The chemical problem at this site on a bacterial DUF86 domain-containing protein was a mixed surface. Its helices placed glycines, which offer little to grip, among hydrophobic side chains, with polar and charged groups close by. A nanobody had to cover the greasy parts without stranding polar groups away from water.

Target sequence: MDRRLQNLENNIAELRELKAGYSFSDIKRDKKKEWALRYGLLESIQIVIDLSCHLAVHQNLGNAETYSECIQLLGKFDIINQELEDRLVGMAGLRNILVHEYVAVDVERLVEFLDHLDDFTAFANAVSEKFSE

Starting nanobody sequence: QVQLVESGGGLVQAGGSLRLSCAASGYTSGFIRMGWYRQAPGKERELVAGILIRLGITYYADSVKGRFTISRDNAKNTVYLQMNSLKPEDTAVYYCAATNDGGTGAEYWGQGTQVTVSS

The predicted pose of the binder on its target:
């Protein structure tokens, strides 16, 4: 299994435990849980971007000048479906804010985002076949 | 081409409220973020609030959290900034901005609207 895919799977598992075990109040009260949430989301989105750009190059899908264009090429070639492409492009925007305007996104909004972890699993499943050859 | 047009600025007493609007026209279907920045005299332009359009996630500068609310009319490519409990420190030119890529993509800016909060 590709190391990046393994790291994504591990991150998703940790984020699911965080979602299952704690309320927003629990996470807000505990700086370690907030760090885990913010970094876990940031790293997971970055892995999606890295794998998307890697595939765009190695599958000769086209030129991508931005992170979102890497993801869009995967959708264009039906590696991921259009609904997933749309949400993952949105995540590239979230990654940008988490990196550059770290404090602007409240932890409450990020806890709500934990309801969308299946998007990461769907991405991992869709691209894993491209790495088994 | 894309145009962003702000409205709703003006003069208001401290503790008062204003609602800013930004109407986007042209090719807007690629927008990933829309939001508001402000620039006071002698200061750098700073984030006020924004919305990640595809995800619906809002974000705010610390200085305005709890006082300002960003919202979007999905049908009209219009964002609003409800500004409550205004302070003299909020005096600035407020700019609407939009970005059509999540990383290094182009940014679009409105002309700005003046907000002046007197004590």
């Amino acid at each position: 299994m590709d190391r990046r895919l393994q790291n994504l799977e591990n991150n998703i598992a940790e984020l699911r435990e965080l979602k299952a075990g704690y309320s927003f109040s629990d996470i807000k009260r505990d700086k370690k849980k907030e760090w885990a949430l913010r970094y876990g989301l940031l790293e997971s989105i970055q892995i999606v971007i890295d794998l998307s750009c890697h595939l765009a190059v190695h599958q000769n899908l086209g030129n991508a000048e931005t992170y979102s264009e890497c993801i869009q090429l995967l959708g264009k070639f039906d590696i991921i479906n259009q609904e997933l492409e749309d949400r993952l492009v949105g995540m590239a925007g979230l990654r940008n804010i988490l990196v550059h305007e770290y404090v602007a996104v409240d932890v409450e909004r990020l806890v709500e985002f934990l309801d969308h972890l299946d998007d990461f699993t769907a991405f991992a499943n869709a691209v894993s076949e491209k790495f088994s050859e | 081409q894309v145009q962003l047009v702000e409205s709703g600025g003006g003069l208001v007493q401290a503790g008062g409220s204003l609602r800013l609007s930004c109407a986007a026209s042209g090719y807007t279907s690629g927008f990933i973020r829309m939001g508001w920045y402000r620039q006071a005299p002698g200061k750098e332009r700073e984030l006020v609030a924004g919305i990640l359009i595809r995800l619906g996630i809002t974000y705010y500068a610390d200085s305005v959290k709890g006082r300002f609310t960003i919202s979007r009319d999905n049908a009209k490519n219009t964002v609003y900034l409800q500004m409550n409990s205004l302070k003299p420190e909020d005096t600035a030119v407020y700019y609407c901005a939009a970005t059509n890529d999540g990383g290094t993509g182009a940014e679009y800016w409105g002309q700005g609207t003046q907000v002046t909060v007197s004590s």

Both chains are numbered sequentially, with no antibody numbering scheme. All structures and binding effects here were predicted, and none was measured.

In the starting model, the binder's CDR2 lay across the target helix bearing G90, G93, L94 and I97. Binder R54 paired with target D86, and framework K65 with target D106. Each round began from the best design so far, and its changes were kept only if predicted binding improved.

## Round 1: D101Q

The predicted outcome of D101Q in CDR3 was a large loss of binding. The aspartate had rested against target T66, while the longer, neutral glutamine left the binder without a reliable placement. That small original contact did not explain so large an effect.

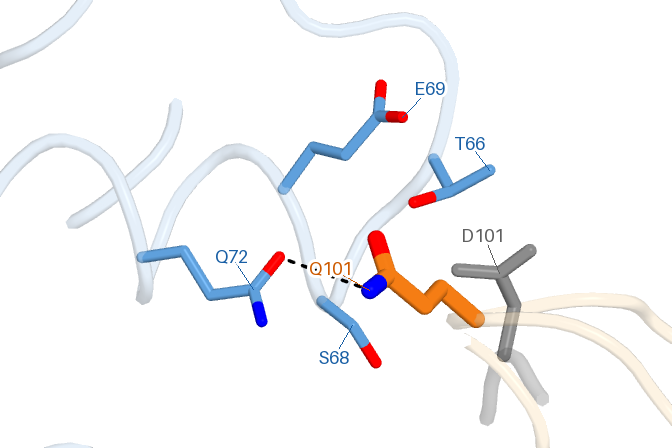
D101Q near target T66, S68, E69 and Q72, with the old side chain gray, the new one orange and target residues blue. These views use one predicted model apiece and draw its polar contacts as dashes; the text counts only contacts that most of the models share.

## Round 2: L52Y and Y59L

With L52Y and Y59L in CDR2, predicted binding went down. Binder L52 had covered target G93 and L94; the tyrosine kept G93, reached I97 and hydrogen-bonded to N96. Binder Y59 had lain against target I97, A104 and V105, whereas leucine only grazed E101 and A104. The binder shifted, gaining backbone hydrogen bonds but losing its K65 salt bridge. Reduced hydrophobic cover may have outweighed the new bonds, though neither change was isolated.

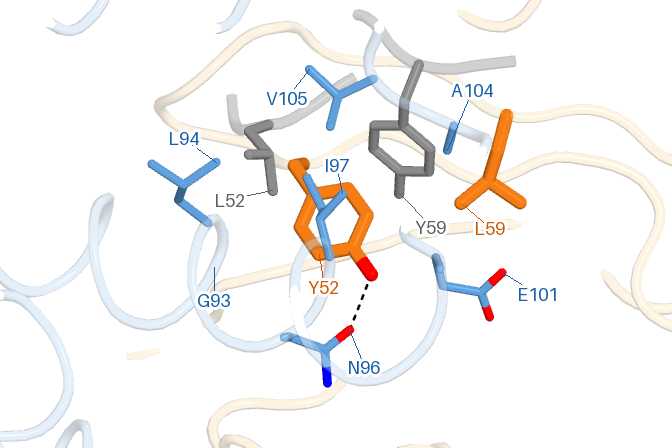
L52Y and Y59L beside target G93, L94, N96, I97, A104 and V105.

## Round 3: L52D

The L52D variant fell far below the best design so far in predicted binding. Leucine's contact with target G93 and L94 gave way to an uncertain pose. A carboxylate there would probably shed water without finding a compensating partner.

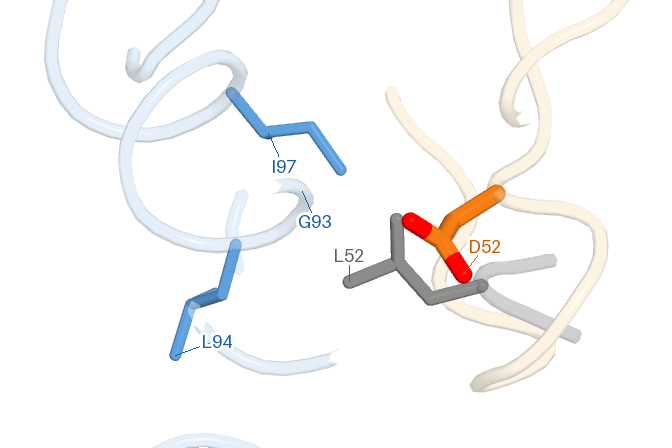
L52D beside target G93, L94 and I97.

## Round 4: Y59F

Carrying Y59F, the nanobody was expected to be a much weaker binder. Only a hydroxyl was removed from the ring that met target I97, A104 and V105, yet no dependable complex emerged. No hydrogen bond had been seen for that hydroxyl, so the contacts left the loss unexplained.

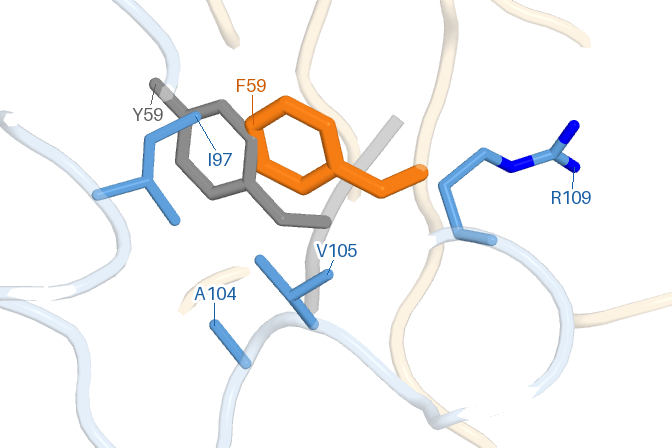
Y59F near target I97, A104, V105 and R109.

## Round 5: L55A and I57V

Much weaker binding was computed for L55A with I57V, both in CDR2. Binder L55 had fitted against target G90, L94 and F113, and binder I57 against target R109. With both shortened, the model could not settle on a pose. Lost hydrophobic bulk was a plausible cause, but the cost could not be divided between them.

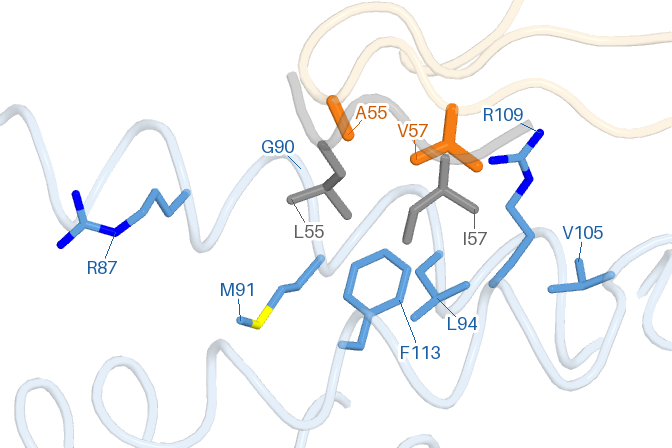
L55A and I57V near target G90, L94, R109 and F113.

## Round 6: G103Y

For G103Y in CDR3, the predicted result was a loss of binding. The glycine had only brushed target N96, and the tyrosine variant's position was uncertain. The ring may have crowded the loop or restricted a backbone shape available to glycine.

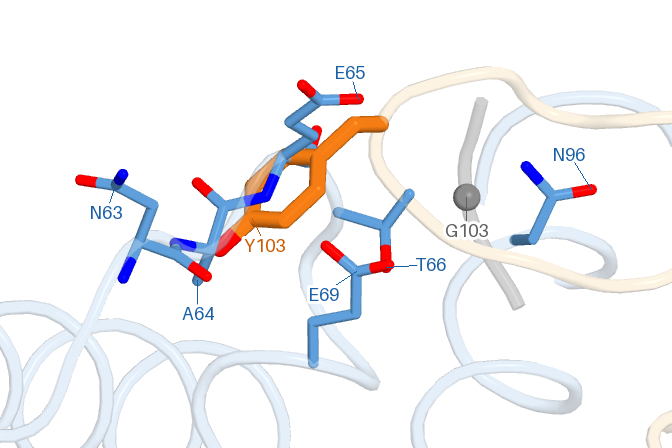
G103Y, with the variant laid onto the earlier design's pose, near target E65, T66, E69 and N96.

## Round 7: I32Q

I32Q in CDR1 moved predicted binding upward. Isoleucine had leaned on target V89; glutamine instead lay over G93 and hydrogen-bonded to N96. Its flexible stem and terminal amide appeared to suit a spot where exposed helix met a polar side chain. In CDR3, binder G103 gained a backbone hydrogen bond to target E69, while binder D101 left target T66. The change was carried forward.

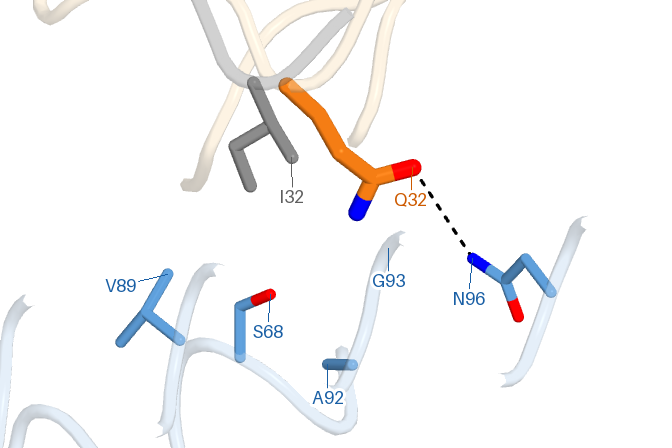
I32Q beside target V89, G93 and N96.

## Round 8: L55W and Y59I

The variant with L55W and Y59I underperformed the best design so far in predicted binding. Tryptophan kept the leucine's contacts with target G90, M91 and F113, added R87 and H116, and hydrogen-bonded to the R87 backbone, but gave up L94. Isoleucine preserved the tyrosine's partners. The binder shifted, and its Q32 traded target N96 for bonds to S68 and the V89 backbone. Binder R33 gained a salt bridge to target E101, while binder G103 lost its bond to target E69. The added contacts may not have repaid the displacement.

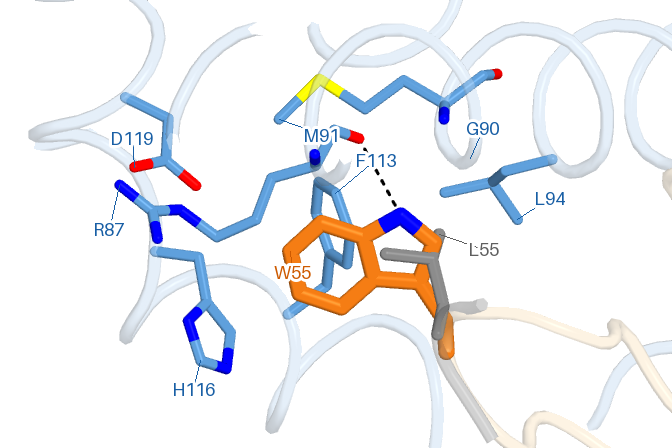
L55W among target R87, G90, M91, L94, F113 and H116.

## Round 9: R54P and I57L

With R54P and I57L in CDR2, the nanobody was predicted to bind far more weakly. Binder R54 had formed a salt bridge with target D86 and stretched across V89 and G90, while binder I57 now touched target L94. The variant had no credible docking position. Proline removed the charge and could have distorted the loop, although the leucine may also have contributed.

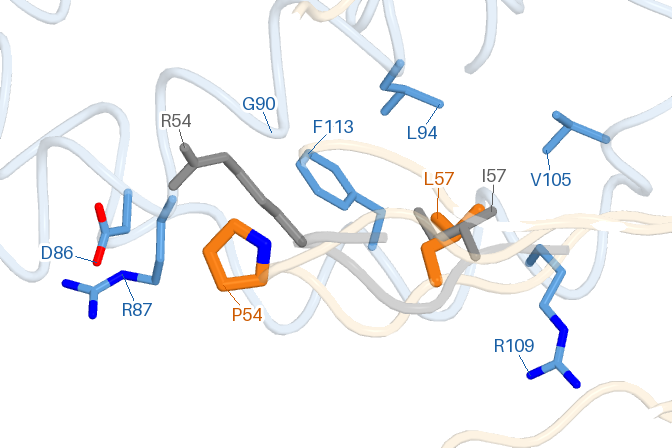
R54P and I57L near target D86, G90, L94 and R109.

## Round 10: L52V

Weaker binding was computed for L52V. Valine met target G90 in place of G93 and L94. Binder L55 picked up target R87, but binder G103 lost its bond to target E69. Hydrophobic character alone seemed insufficient; leucine's extra length probably mattered.

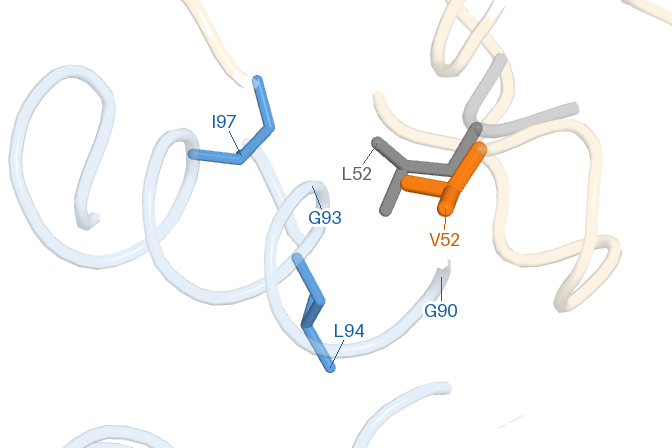
L52V beside target G90, G93, L94 and I97.

## Round 11: G102Y

The modelled effect of G102Y in CDR3 was a loss of binding. Glycine had skimmed target E69 and Q72, whereas tyrosine settled against A92 and N96, with a backbone hydrogen bond to N96. Binder D101 regained target T66, but binder Q32 lost target G93 and N96, and binder G103 lost target E69. The ring appeared to displace a more useful arrangement.

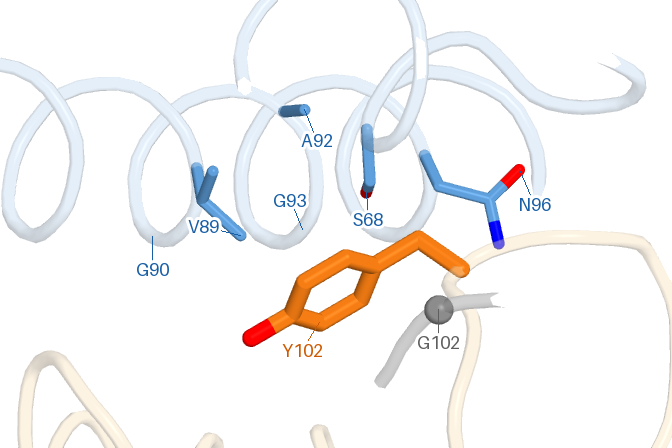
G102Y, with the old binder laid onto the new pose, near target A92, G93 and N96.

## Round 12: L52H and Y59K

Predicted binding dropped steeply with L52H and Y59K. The old side chains had covered target G93 and L94, and I97, A104 and V105, respectively; the new pair yielded no trustworthy pose. Polar and charged groups were probably poor cover for this hydrophobic stretch, though their separate effects were unknown.

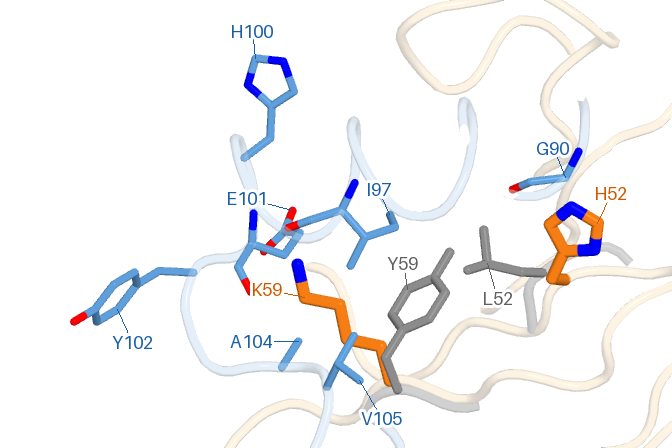
L52H and Y59K, with the variant laid onto the earlier design's pose, near target G90, I97, E101, A104 and V105.

## Round 13: Q32Y

In predicted binding, the Q32Y variant trailed the best design so far by a wide margin. Glutamine had fitted over target G93 and bonded to N96, but tyrosine left the complex poorly defined. Although its hydroxyl can hydrogen-bond, the rigid ring was probably too bulky where isoleucine and glutamine had both fitted.

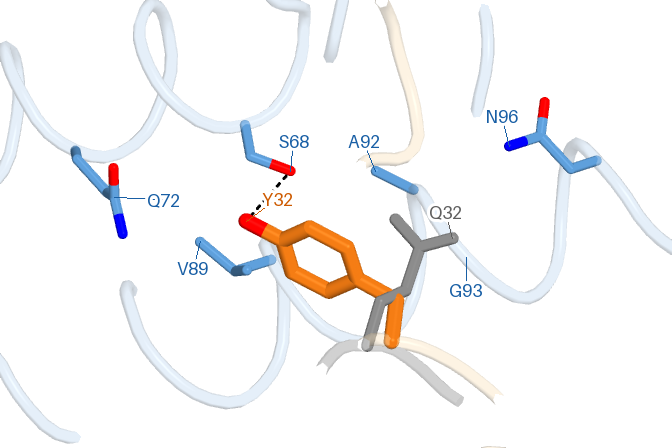
Q32Y near target S68, V89, G93 and N96.

## Round 14: T58L and D101Y

Carrying T58L in CDR2 and D101Y in CDR3, the nanobody was expected to bind much less well. Binder T58 had made only glancing contact with target R109, as had binder D101 with target S68 and V89. The larger replacements could not be placed with confidence. Crowding was possible, but those faint contacts did not identify a cause.

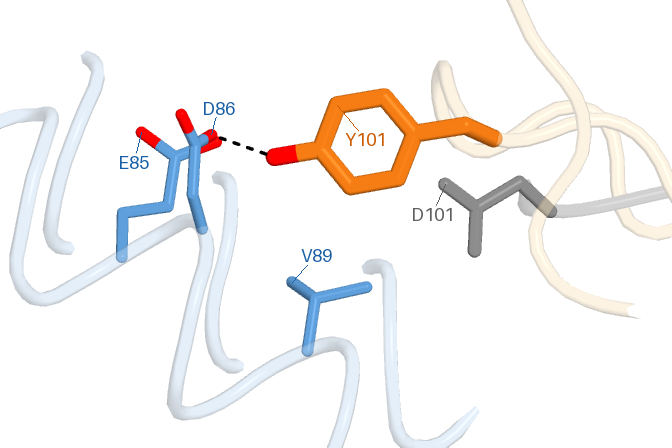
D101Y near target E85, D86 and V89.

## Round 15: L55Q and T58W

Far weaker binding was computed for L55Q with T58W. Binder L55 had nestled among target G90, M91, L94 and F113, with binder T58 at the fringe near target R109. No reliable pose remained. An amide probably suited that hydrophobic patch poorly, though the bulky tryptophan could also have been responsible.

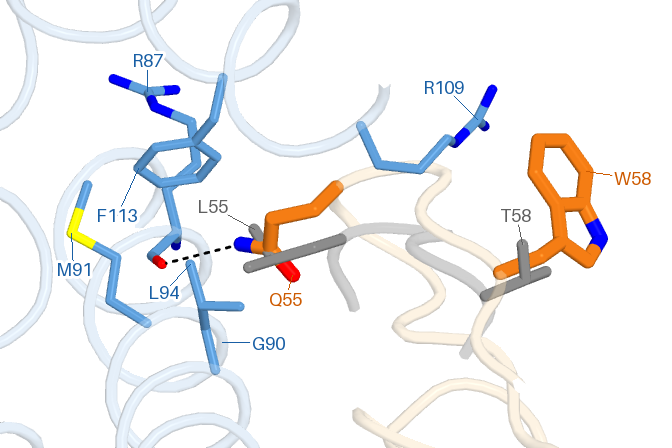
L55Q and T58W near target M91, L94, R109 and F113.

## Round 16: D101Q

The predicted outcome of D101Q, now alongside Q32, was improved binding. Where aspartate had hardly reached target S68 and V89, glutamine lay against V89 and formed a backbone hydrogen bond with S68. Binder G103 switched its backbone bond from target E69 to N96. The only sequence difference from round 1 was I32Q, which may have made room at target V89 or repositioned CDR3. The change was kept.

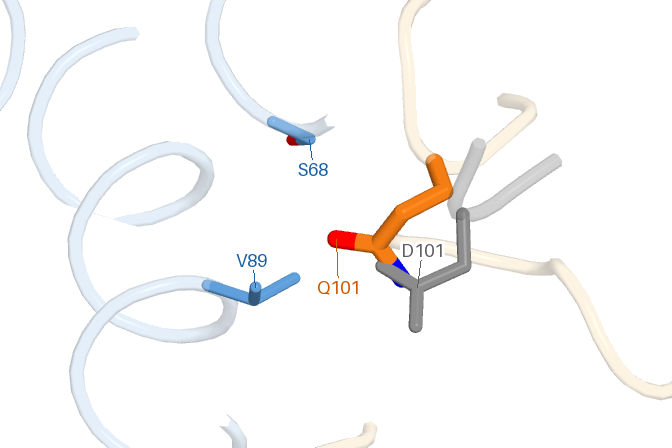
D101Q beside target S68 and V89.

## Round 17: R33N and N100R

With R33N in CDR1 and N100R in CDR3, predicted binding rose. Binder R33 had touched target I97 and, by this stage, formed a salt bridge with target E101; asparagine only grazed I97. Binder position 100 made no lasting target contact before or after. Binder Q101 moved against target S68, replacing its backbone hydrogen bond with one from its side chain. The changed residues' own contacts did not explain the gain, and neither could be credited alone. Both were kept.

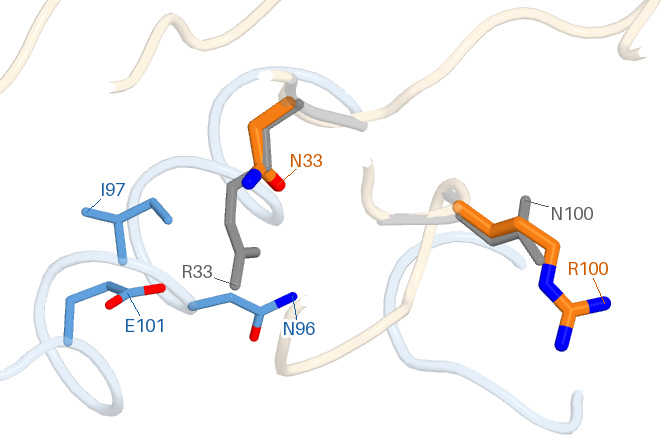
R33N and N100R with target N96, I97 and E101.

## What the predictions favored

The best design overall carried I32Q, R33N, N100R and D101Q. It had a confidently modelled interface and was predicted to bind far better than the start.

Final nanobody sequence: QVQLVESGGGLVQAGGSLRLSCAASGYTSGFQNMGWYRQAPGKERELVAGILIRLGITYYADSVKGRFTISRDNAKNTVYLQMNSLKPEDTAVYYCAATRQGGTGAEYWGQGTQVTVSS

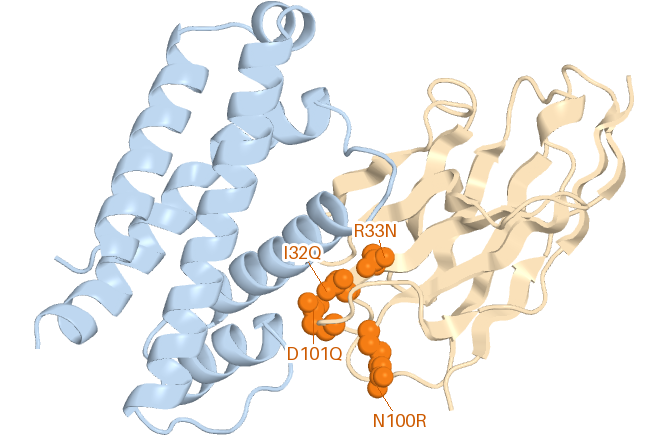
The final complex, with the target pale blue, the binder pale orange and side chains that differ from the start as orange spheres.

The predictions favored a closely fitted hydrophobic core in CDR2: binder L52 over target G93, L94 and I97, L55 against target G90, M91 and L94, I57 against target L94 and R109, and Y59 over target I97 and V105. Leucine at 52 and tyrosine at 59 had the most direct support, since even valine and phenylalanine, respectively, fared worse. Salt bridges flanked this core, from binder R54 to target D86 and binder K65 to target D106, although neither was tested alone.

Beside the core, the models preferred flexible, neutral amides: binder Q32 bonding to target N96 and, with Q32 present, binder Q101 bonding to target S68. Glycines at binder 102 and 103 fared better than tyrosines, leaving the G103 backbone to meet target N96 and binder T104 to rest on target H100. The predictions argued against shortening or charging the core side chains, placing aromatic rings at binder 32, 102 or 103, and adding contacts at the cost of the existing fit.